User: Which surface does this 64-residue minibinder cover on its target, a bacterial muconolactone isomerase domain-containing protein?

Target: MRVMLKATLDTEKGNEAIRGGKMPQIMQEAMEKLKPEAAYFGPAGGRRTCFLVFDMQESSQMPPALEPFFTDLSAEIEVFPIMNSDDLQKGLSQLR

Starting binder: MSEKNKRAYIRMLQGLLAELDRMKQLLLAVAEEQGDEEGKAAILAINERDVSQVERHIEEVRNQ

Predicted structure:
């Protein structure tokens, strides 16, 4: 199933992670473990926000990648299904 | 995993269940409008598979 993961970072914890040099490591580990097809960083609502689009075959894929987000970044995480333009064109059988 | 992180994971996974239900309702409405009964059956089957897998994961987190 194609999902979007939206991680909104705690401002103070994000500042600490940048100053301590941990932010690149946390993001690199998430990329390696989730293998997202697309990843975006930007300020949403004035907070550092990460958007990852990946194929979630099992939700149990997420804990190893997300542990530093919760522990080091005090992140608020939302996950929801999405469709790209190809999925939408192929119709409903492509919701995986 | 700490108890704080367990609660954060469960909250995230419960949110995912809610979004799966919303996606199901959207797709069922489109299939109904198109008179696509085969599409409705596929939507329900895929949703049930994905929900069941997420529900099992929630239970596993609770038991850690």
């Amino acid at each position: 199933m194609r999902v979007m993961l939206k991680a909104t970072l705690d401002t103070e914890k994000g500042n600490e992670a940048i100053r301590g040099g941990k932010m690149p490591q946390i993001m690199q580990e998430a990329m390696e473990k989730l293998k997202p097809e697309a990843a975006y960083f930007g300020p949403a609502g004035g907070r550092r926000t990460c958007f990852l689009v990946f194929d979630m075959q099992e939700s149990s894929q997420m804990p190893p990648a997300l542990e530093p987000f919760f522990t080091d970044l005090s992140a608020e995480i939302e996950v929801f299904p999405i469709m790209n333009s190809d999925d939408l064109q192929k119709g409903l059988s492509q919701l995986r | 995993m700490s108890e704080k992180n367990k609660r954060a994971y469960i909250r995230m996974l419960q949110g995912l269940l809610a979004e799966l239900d919303r996606m199901k309702q959207l797709l069922l409405a489109v299939a109904e409008e198109q008179g696509d009964e085969e599409g409705k059956a596929a939507i329900l089957a895929i949703n049930e598979r994905d929900v069941s897998q997420v529900e099992r994961h929630i239970e596993e987190v609770r038991n850690q």

Reply: It covers a largely hydrophobic patch where target helix residues, including P63, L66 and F70, meet strand residues such as M56, V79, F80 and P81. The binder's first helix lies across this patch, while its second reaches target M1 and the stretch around E58. All structures and binding changes here come from computed predictions, with nothing measured.

User: The starting design is the baseline until something beats it. Binder H57, in the second helix, hydrogen-bonds to target S59 and touches S60 and P63. How's binding affected by H to F at position 57?

Reply: It isn't, really, in the prediction, so the baseline stays. F57 rests against target M56 instead, and the new hydrophobic contact may offset the lost hydrogen bond.

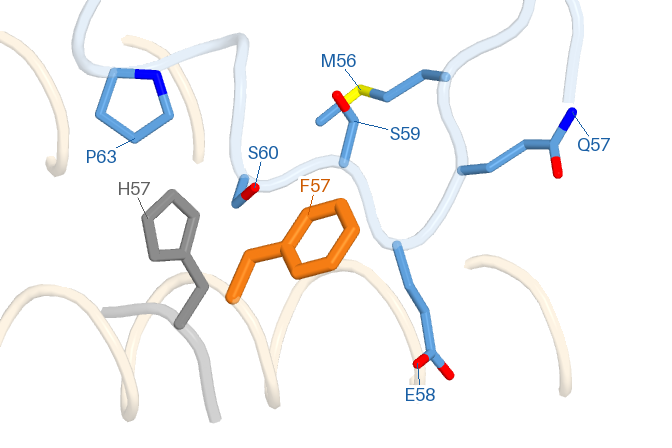
H to F at position 57, old side chain gray and new orange, with target residues including M56, S59 and P63 in blue. Here and below, any dashes link polar atoms that lie close in one sampled model; a bond that most other predictions lack is treated as absent in the text.

User: Binder E19, in the first helix, lies against target F80. Should I prioritize E to A at position 19 when choosing which binders to make?

Reply: No particular reason; predicted binding is about unchanged, and E19 stays. Alanine still touches F80, suggesting that the acid group adds little.

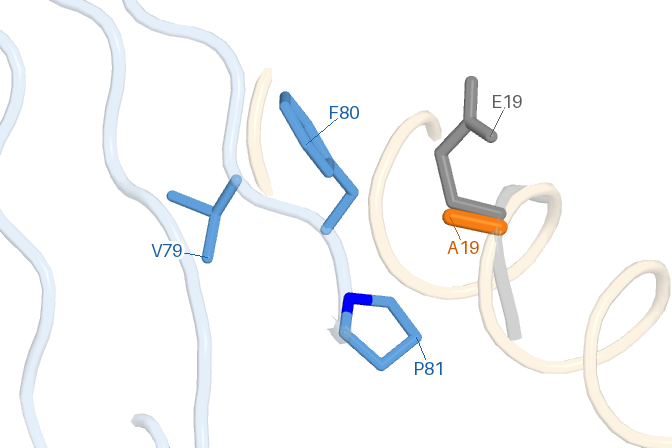
E to A at position 19, beside target V79, F80 and P81.

User: Give a verdict on I to D at position 43, Q to R at 53 and H to F at 57: tighter, looser, or same binding? In the second helix, I43 has no stable target contact, Q53 touches target E58, and both Q53 and H57 hydrogen-bond to target S59.

Reply: Much looser, as predicted, with no reliable placement of the binder. F57 alone is tolerated, which points to the new charges or to the combination.

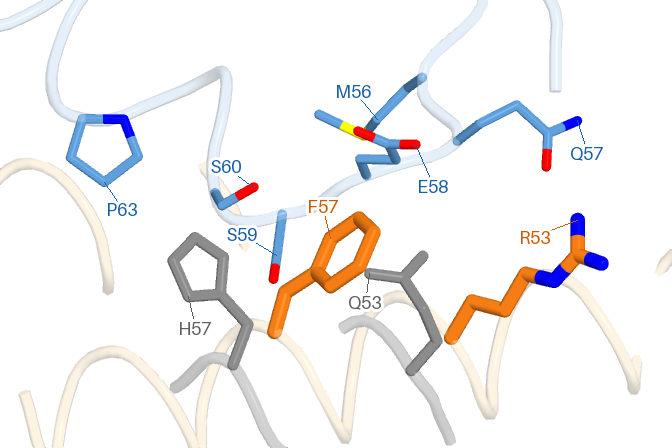
H to F at position 57 and Q to R at 53, near target M56, E58 and S59.

User: How's binding affected by E to N at position 19, L to Y at 20 and H to K at 57? Binder E19 touches target F80, L20 meets target M1 and P81, and H57 bonds to S59.

Reply: Very negatively in the prediction, which finds no dependable bound arrangement. Tyrosine might be too bulky for the leucine's place, but this trial cannot separate the substitutions.

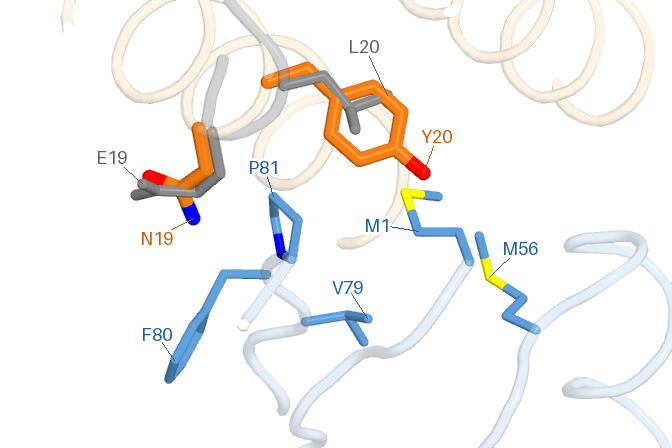
L to Y at position 20 and E to N at 19, overlaid on the baseline pose near target M1, F80 and P81.

User: Binder M23, in the first helix, contacts target P81 and M83. Should I prioritize M to Q at position 23?

Reply: Yes; predicted binding rises, and Q23 joins the baseline. It keeps only the P81 contact, while binder M1 gains target P63 and E67, and binder N5 gains F70. Other contacts disappear, so the benefit may come from a small shift in how the binder sits.

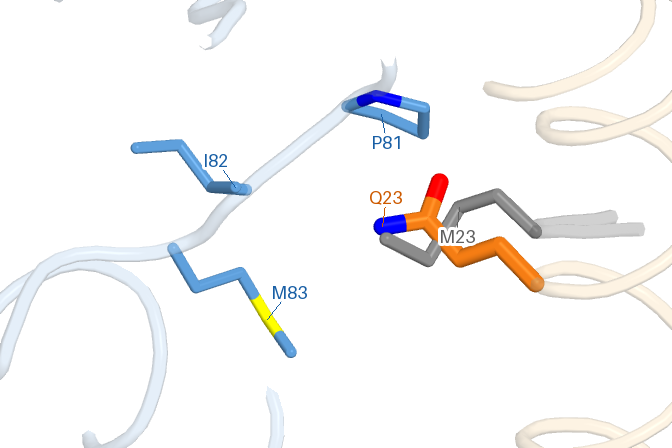
M to Q at position 23, beside target P81, I82 and M83.

User: Binder E19 now touches target F80 and P81, and H57 touches S59 and P63. Tighter, looser, or the same with E to R at position 19 and H to M at 57?

Reply: Tighter, by prediction, and both carry forward. R19 keeps those contacts, adding a salt bridge to target E78 and a hydrogen bond to the V79 backbone. M57 settles against target M56 and E58. Arginine's length and charge seem suited to this strand, though either substitution could supply the gain.

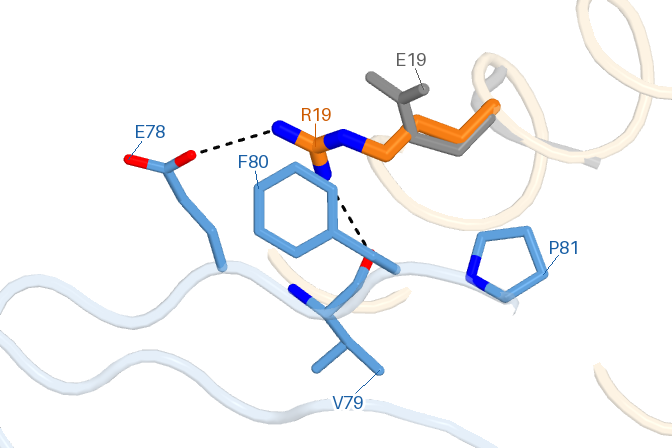
E to R at position 19, with target E78, V79, F80 and P81.

User: How's binding affected by A to R at position 8, L to K at 16 and M to L at 57? In the first helix, A8 meets target F70, and L16 nestles among target M56, V79, F80 and P81. Binder M57 touches M56 and E58.

Reply: Very negatively, according to the model, so the baseline holds. No trustworthy pose emerges. Burying lysine's charge in the hydrophobic patch is a plausible cause, although it isn't tested alone.

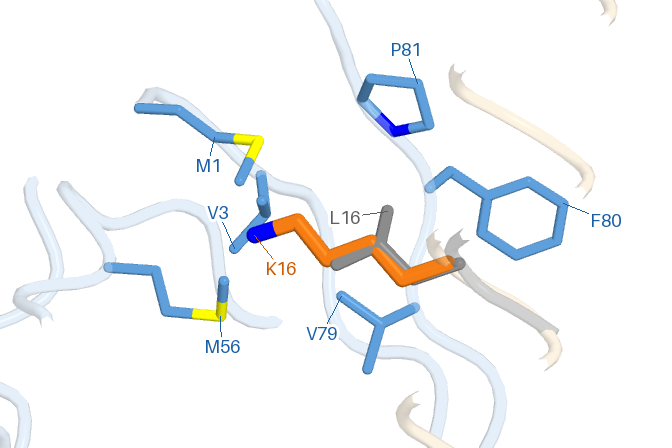
L to K at position 16, overlaid on the baseline pose near target M56, V79, F80 and P81.

User: Binder R56 forms a salt bridge with target E58, and neighboring M57 contacts target M56 and E58. Should I prioritize R to G at position 56 with M to Y at 57?

Reply: No, deprioritize the pair; predicted binding falls sharply. Y57 touches target M56 and hydrogen-bonds to its backbone, but G56 makes no lasting contact. Losing the salt bridge and putting flexible glycine in a helix may both hurt.

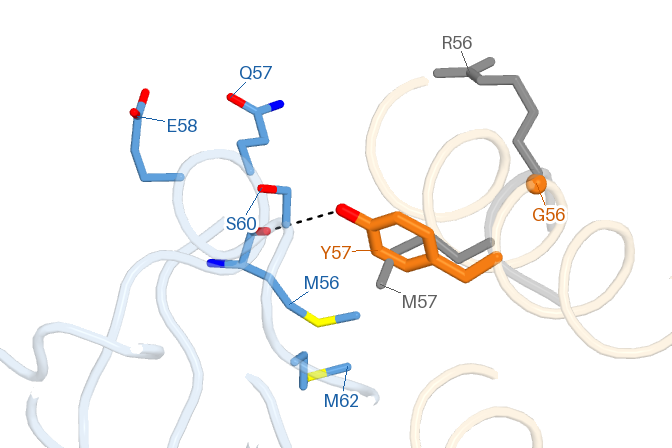
M to Y at position 57 and R to G at 56, near target M56 and E58.

User: Binder S2, in the opening loop, only grazes target E67. What's the verdict on S to R at position 2?

Reply: About the same predicted binding, so S2 stays. Arginine merely brushes target E67 and T71, probably too loosely for its charge to matter.

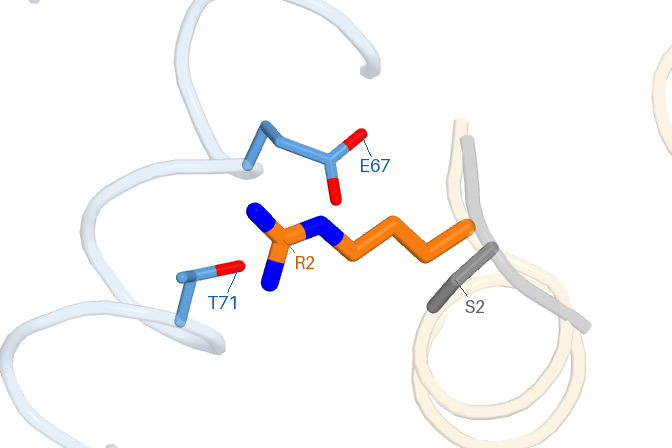
S to R at position 2, near target E67 and T71.

User: Binder Q34, late in the first helix, skims target L95, and D50, in the second, touches target M1. How's binding affected by Q to D at position 34 and D to L at 50?

Reply: Negatively, with a large predicted loss. D34 has no steady partner, L50 still meets target M1, and binder R56 and M57 pack less against E58. The second helix may shift, but neither substitution can be singled out.

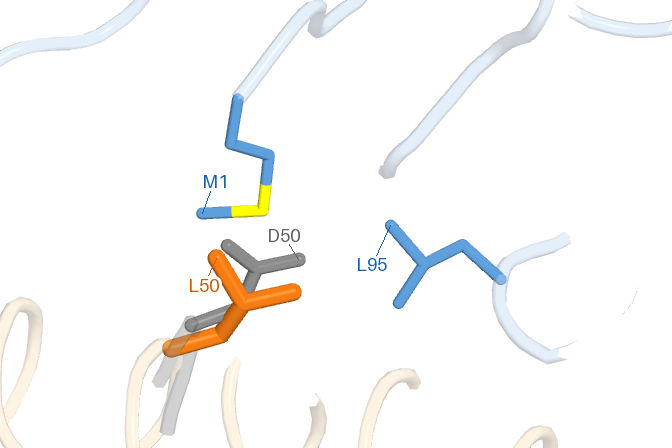
D to L at position 50, with target M1 and L95.

User: The binder's own M1 rests on target P63. Should I prioritize M to Q at position 1?

Reply: No particular reason; computed binding hardly moves, and the baseline stands. Glutamine leaves P63 and just reaches target T71, suggesting that this terminal contact is dispensable.

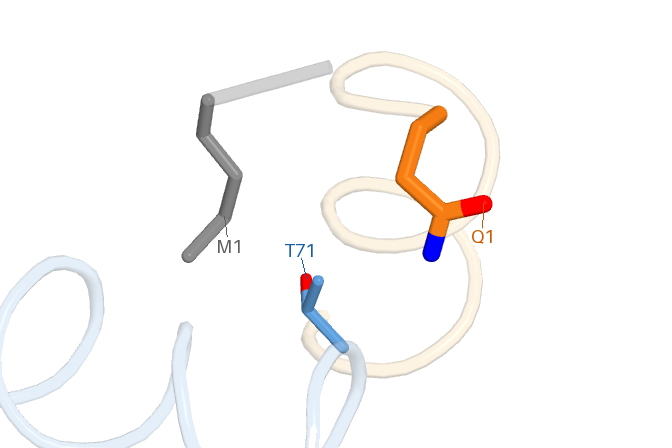
M to Q at position 1, near target T71, with the old binder overlaid on the new pose.

User: Give a verdict on A to R at position 8, A to V at 18 and L to W at 26. All sit in the first helix, and of these only A8 steadily touches the target, at F70.

Reply: Tighter in the prediction, and all three enter the baseline. R8 lies against target F70 and hydrogen-bonds to its backbone, W26 reaches target M83, and V18 makes no steady contact. The longer side chains plausibly extend the interface, though their separate shares are unknown.

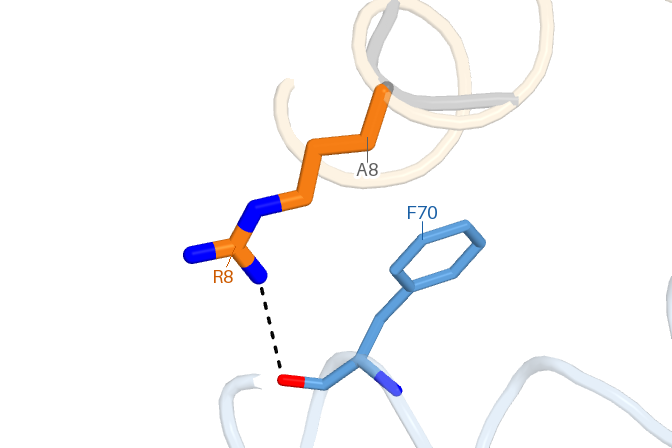
A to R at position 8, beside target F70.

User: Binder A31, in the first helix, lightly brushes target L95. How's binding affected by A to S at position 31?

Reply: Negatively, as modelled, so A31 stays. Serine loses that touch, and binder L16 loses target P81. Serine's weaker preference for helices may matter more than such a faint contact.

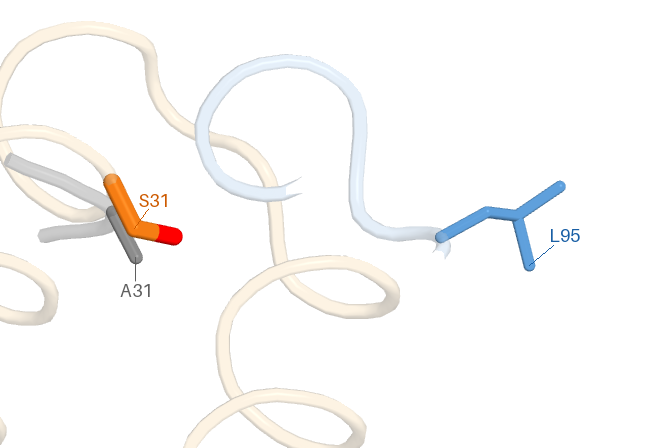
A to S at position 31, near target L95.

User: Binder M12, in the first helix, sits among target L66, I77 and V79. Should I prioritize M to F at position 12?

Reply: No; expected binding drops steeply. F12 keeps those partners and adds target M62 and F70, but hydrogen bonds from binder N5 to T71 and from R19 to the V79 backbone disappear. The rigid ring probably displaces the helix where flexible methionine fits.

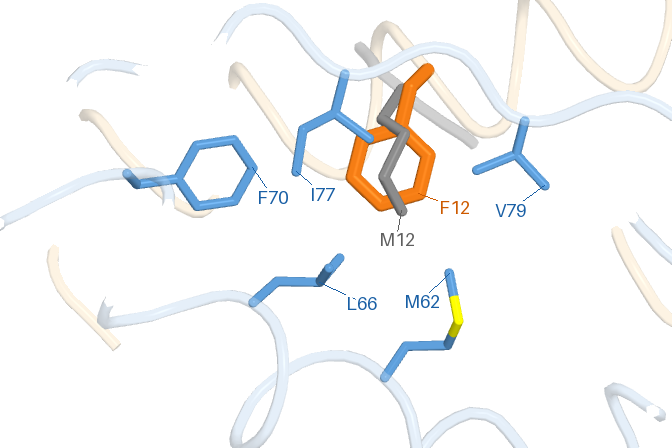
M to F at position 12, among target M62, L66, F70, I77 and V79.

User: Binder D50 lies against target M1. Tighter, looser, or the same with D to F at position 50?

Reply: Looser, the model predicts. F50 still touches target M1, but binder L16 and R19 lose P81, and M57 loses E58. Together with the leucine trial, this suggests that a hydrophobic side chain here unsettles the fit, despite the nonpolar neighbor.

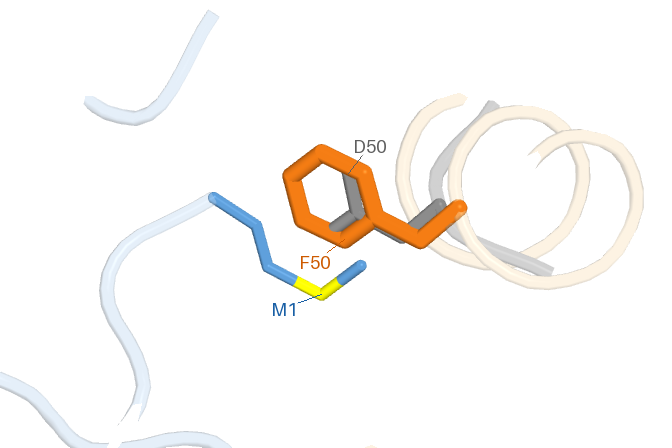
D to F at position 50, beside target M1.

User: How's binding affected by M to F at position 12 with Q to N at 53? Binder M12 contacts target L66, I77 and V79, while Q53 touches E58 and hydrogen-bonds to the target's M56 backbone.

Reply: Very negatively in the prediction, and the binder's placement becomes uncertain. F12 is already costly alone, and the shorter amide at 53 offers no rescue.

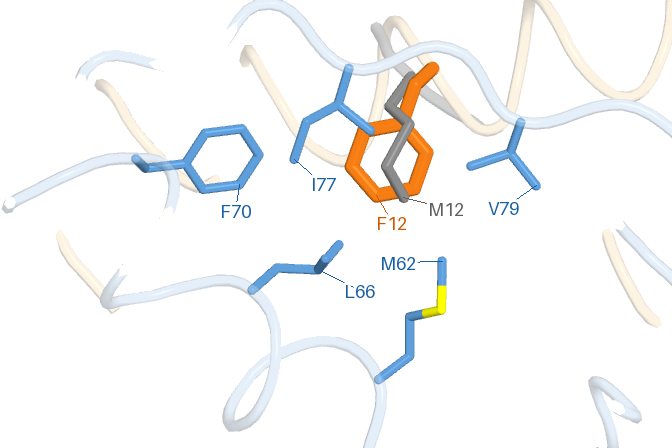
M to F at position 12, with target residues including L66, I77 and V79.

User: Should I prioritize R to A at position 8, L to M at 16 and W to G at 26? Binder R8 bonds to the target's F70 backbone, L16 contacts M56 and V79 through P81, and W26 touches M83.

Reply: No, deprioritize them; predicted binding falls a long way. A8 touches F70 without the hydrogen bond, and G26 loses M83. M16 keeps M56 and V79 but trades F80 and P81 for target M1. Losses along the first helix probably add up.

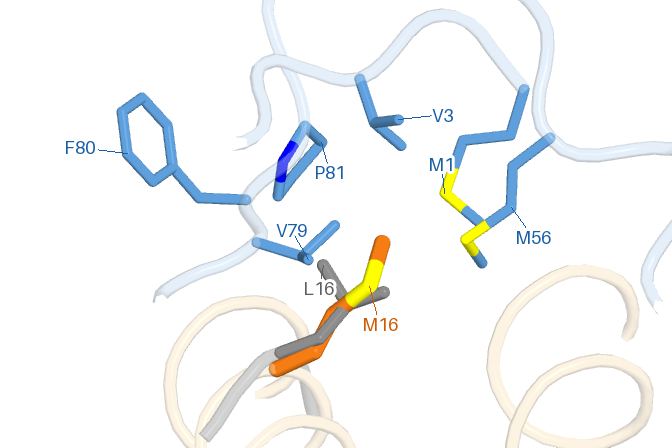
L to M at position 16, near target M1, M56, V79, F80 and P81.

User: Binder Y9, in the first helix, lies against target M62, P63, L66 and F70. What's the verdict on Y to F at position 9?

Reply: Much looser, by prediction. Phenylalanine keeps the same partners, so the local contacts don't explain why the hydroxyl matters. Losses elsewhere, including binder R19's bond to the target's V79 backbone, hint at a shifted pose.

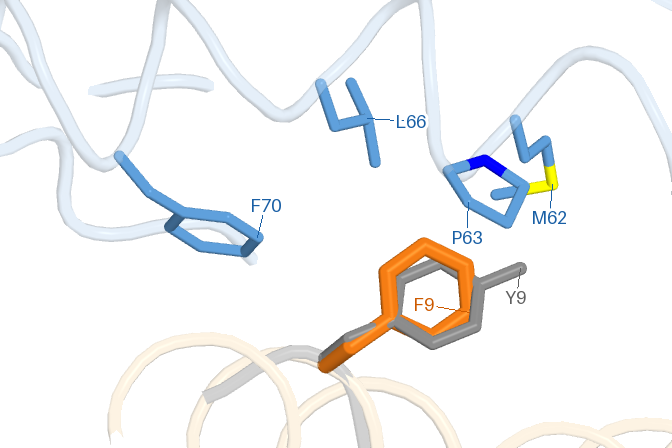
Y to F at position 9, among target M62, P63, L66 and F70.

User: Binder N5, early in the first helix, hydrogen-bonds to target E67 and T71, while R19 engages target E78 and the V79 backbone. How's binding affected by N to E at position 5 and R to E at 19?

Reply: Negatively, and the predicted loss is large. E5 sits close to the like charge of target E67, and E19 touches F80 and P81 without the salt bridge or backbone bond. Repulsion and lost polar bonds likely contribute, in unknown proportions.

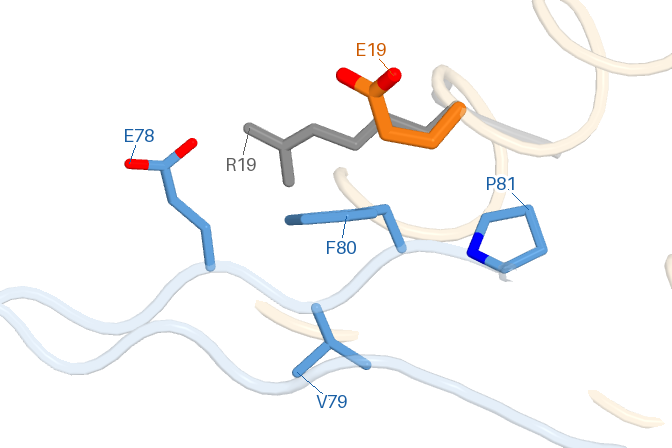
R to E at position 19, with target E78, V79, F80 and P81.

User: Which design comes out best overall?

Reply: The baseline carrying A to R at position 8, A to V at 18, E to R at 19, M to Q at 23, L to W at 26 and H to M at 57. Its predicted binding is far better than the starting design's, and its interface is modelled with confidence.

Final binder: MSEKNKRRYIRMLQGLLVRLDRQKQWLLAVAEEQGDEEGKAAILAINERDVSQVERMIEEVRNQ

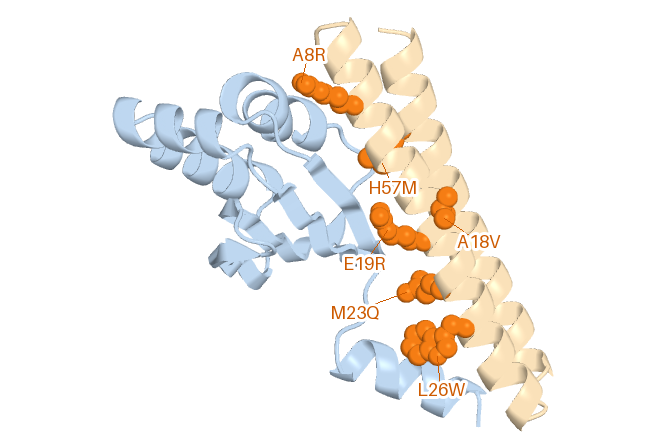
The whole final complex, with the target pale blue, the binder pale orange and the side chains that differ from the start as orange spheres.

User: What does this target want from a binder?

Reply: The predictions favor a first helix that fits the hydrophobic patch closely, with tyrosine at 9, flexible methionine at 12, and leucines at 16 and 20. Around these they favor polar partners: binder N5 for target E67 and T71, R8 for the F70 backbone, R19 for E78 and the V79 backbone, and R56 for E58. Binder Q23, W26 and M57 cover target P81, M83 and M56, respectively. Single substitutions support binder Y9, M12, Q23, A31 and D50, while the other preferences rest on contacts and combined changes.

The predictions disfavor phenylalanine at binder positions 9, 12 and 50, and serine at 31. Less certainly, they argue against a charge at 16, glycine at 26 or 56, and acids at 5 and 19 together. They favor keeping the surrounding hydrogen bonds and salt bridges over adding bulk at the center.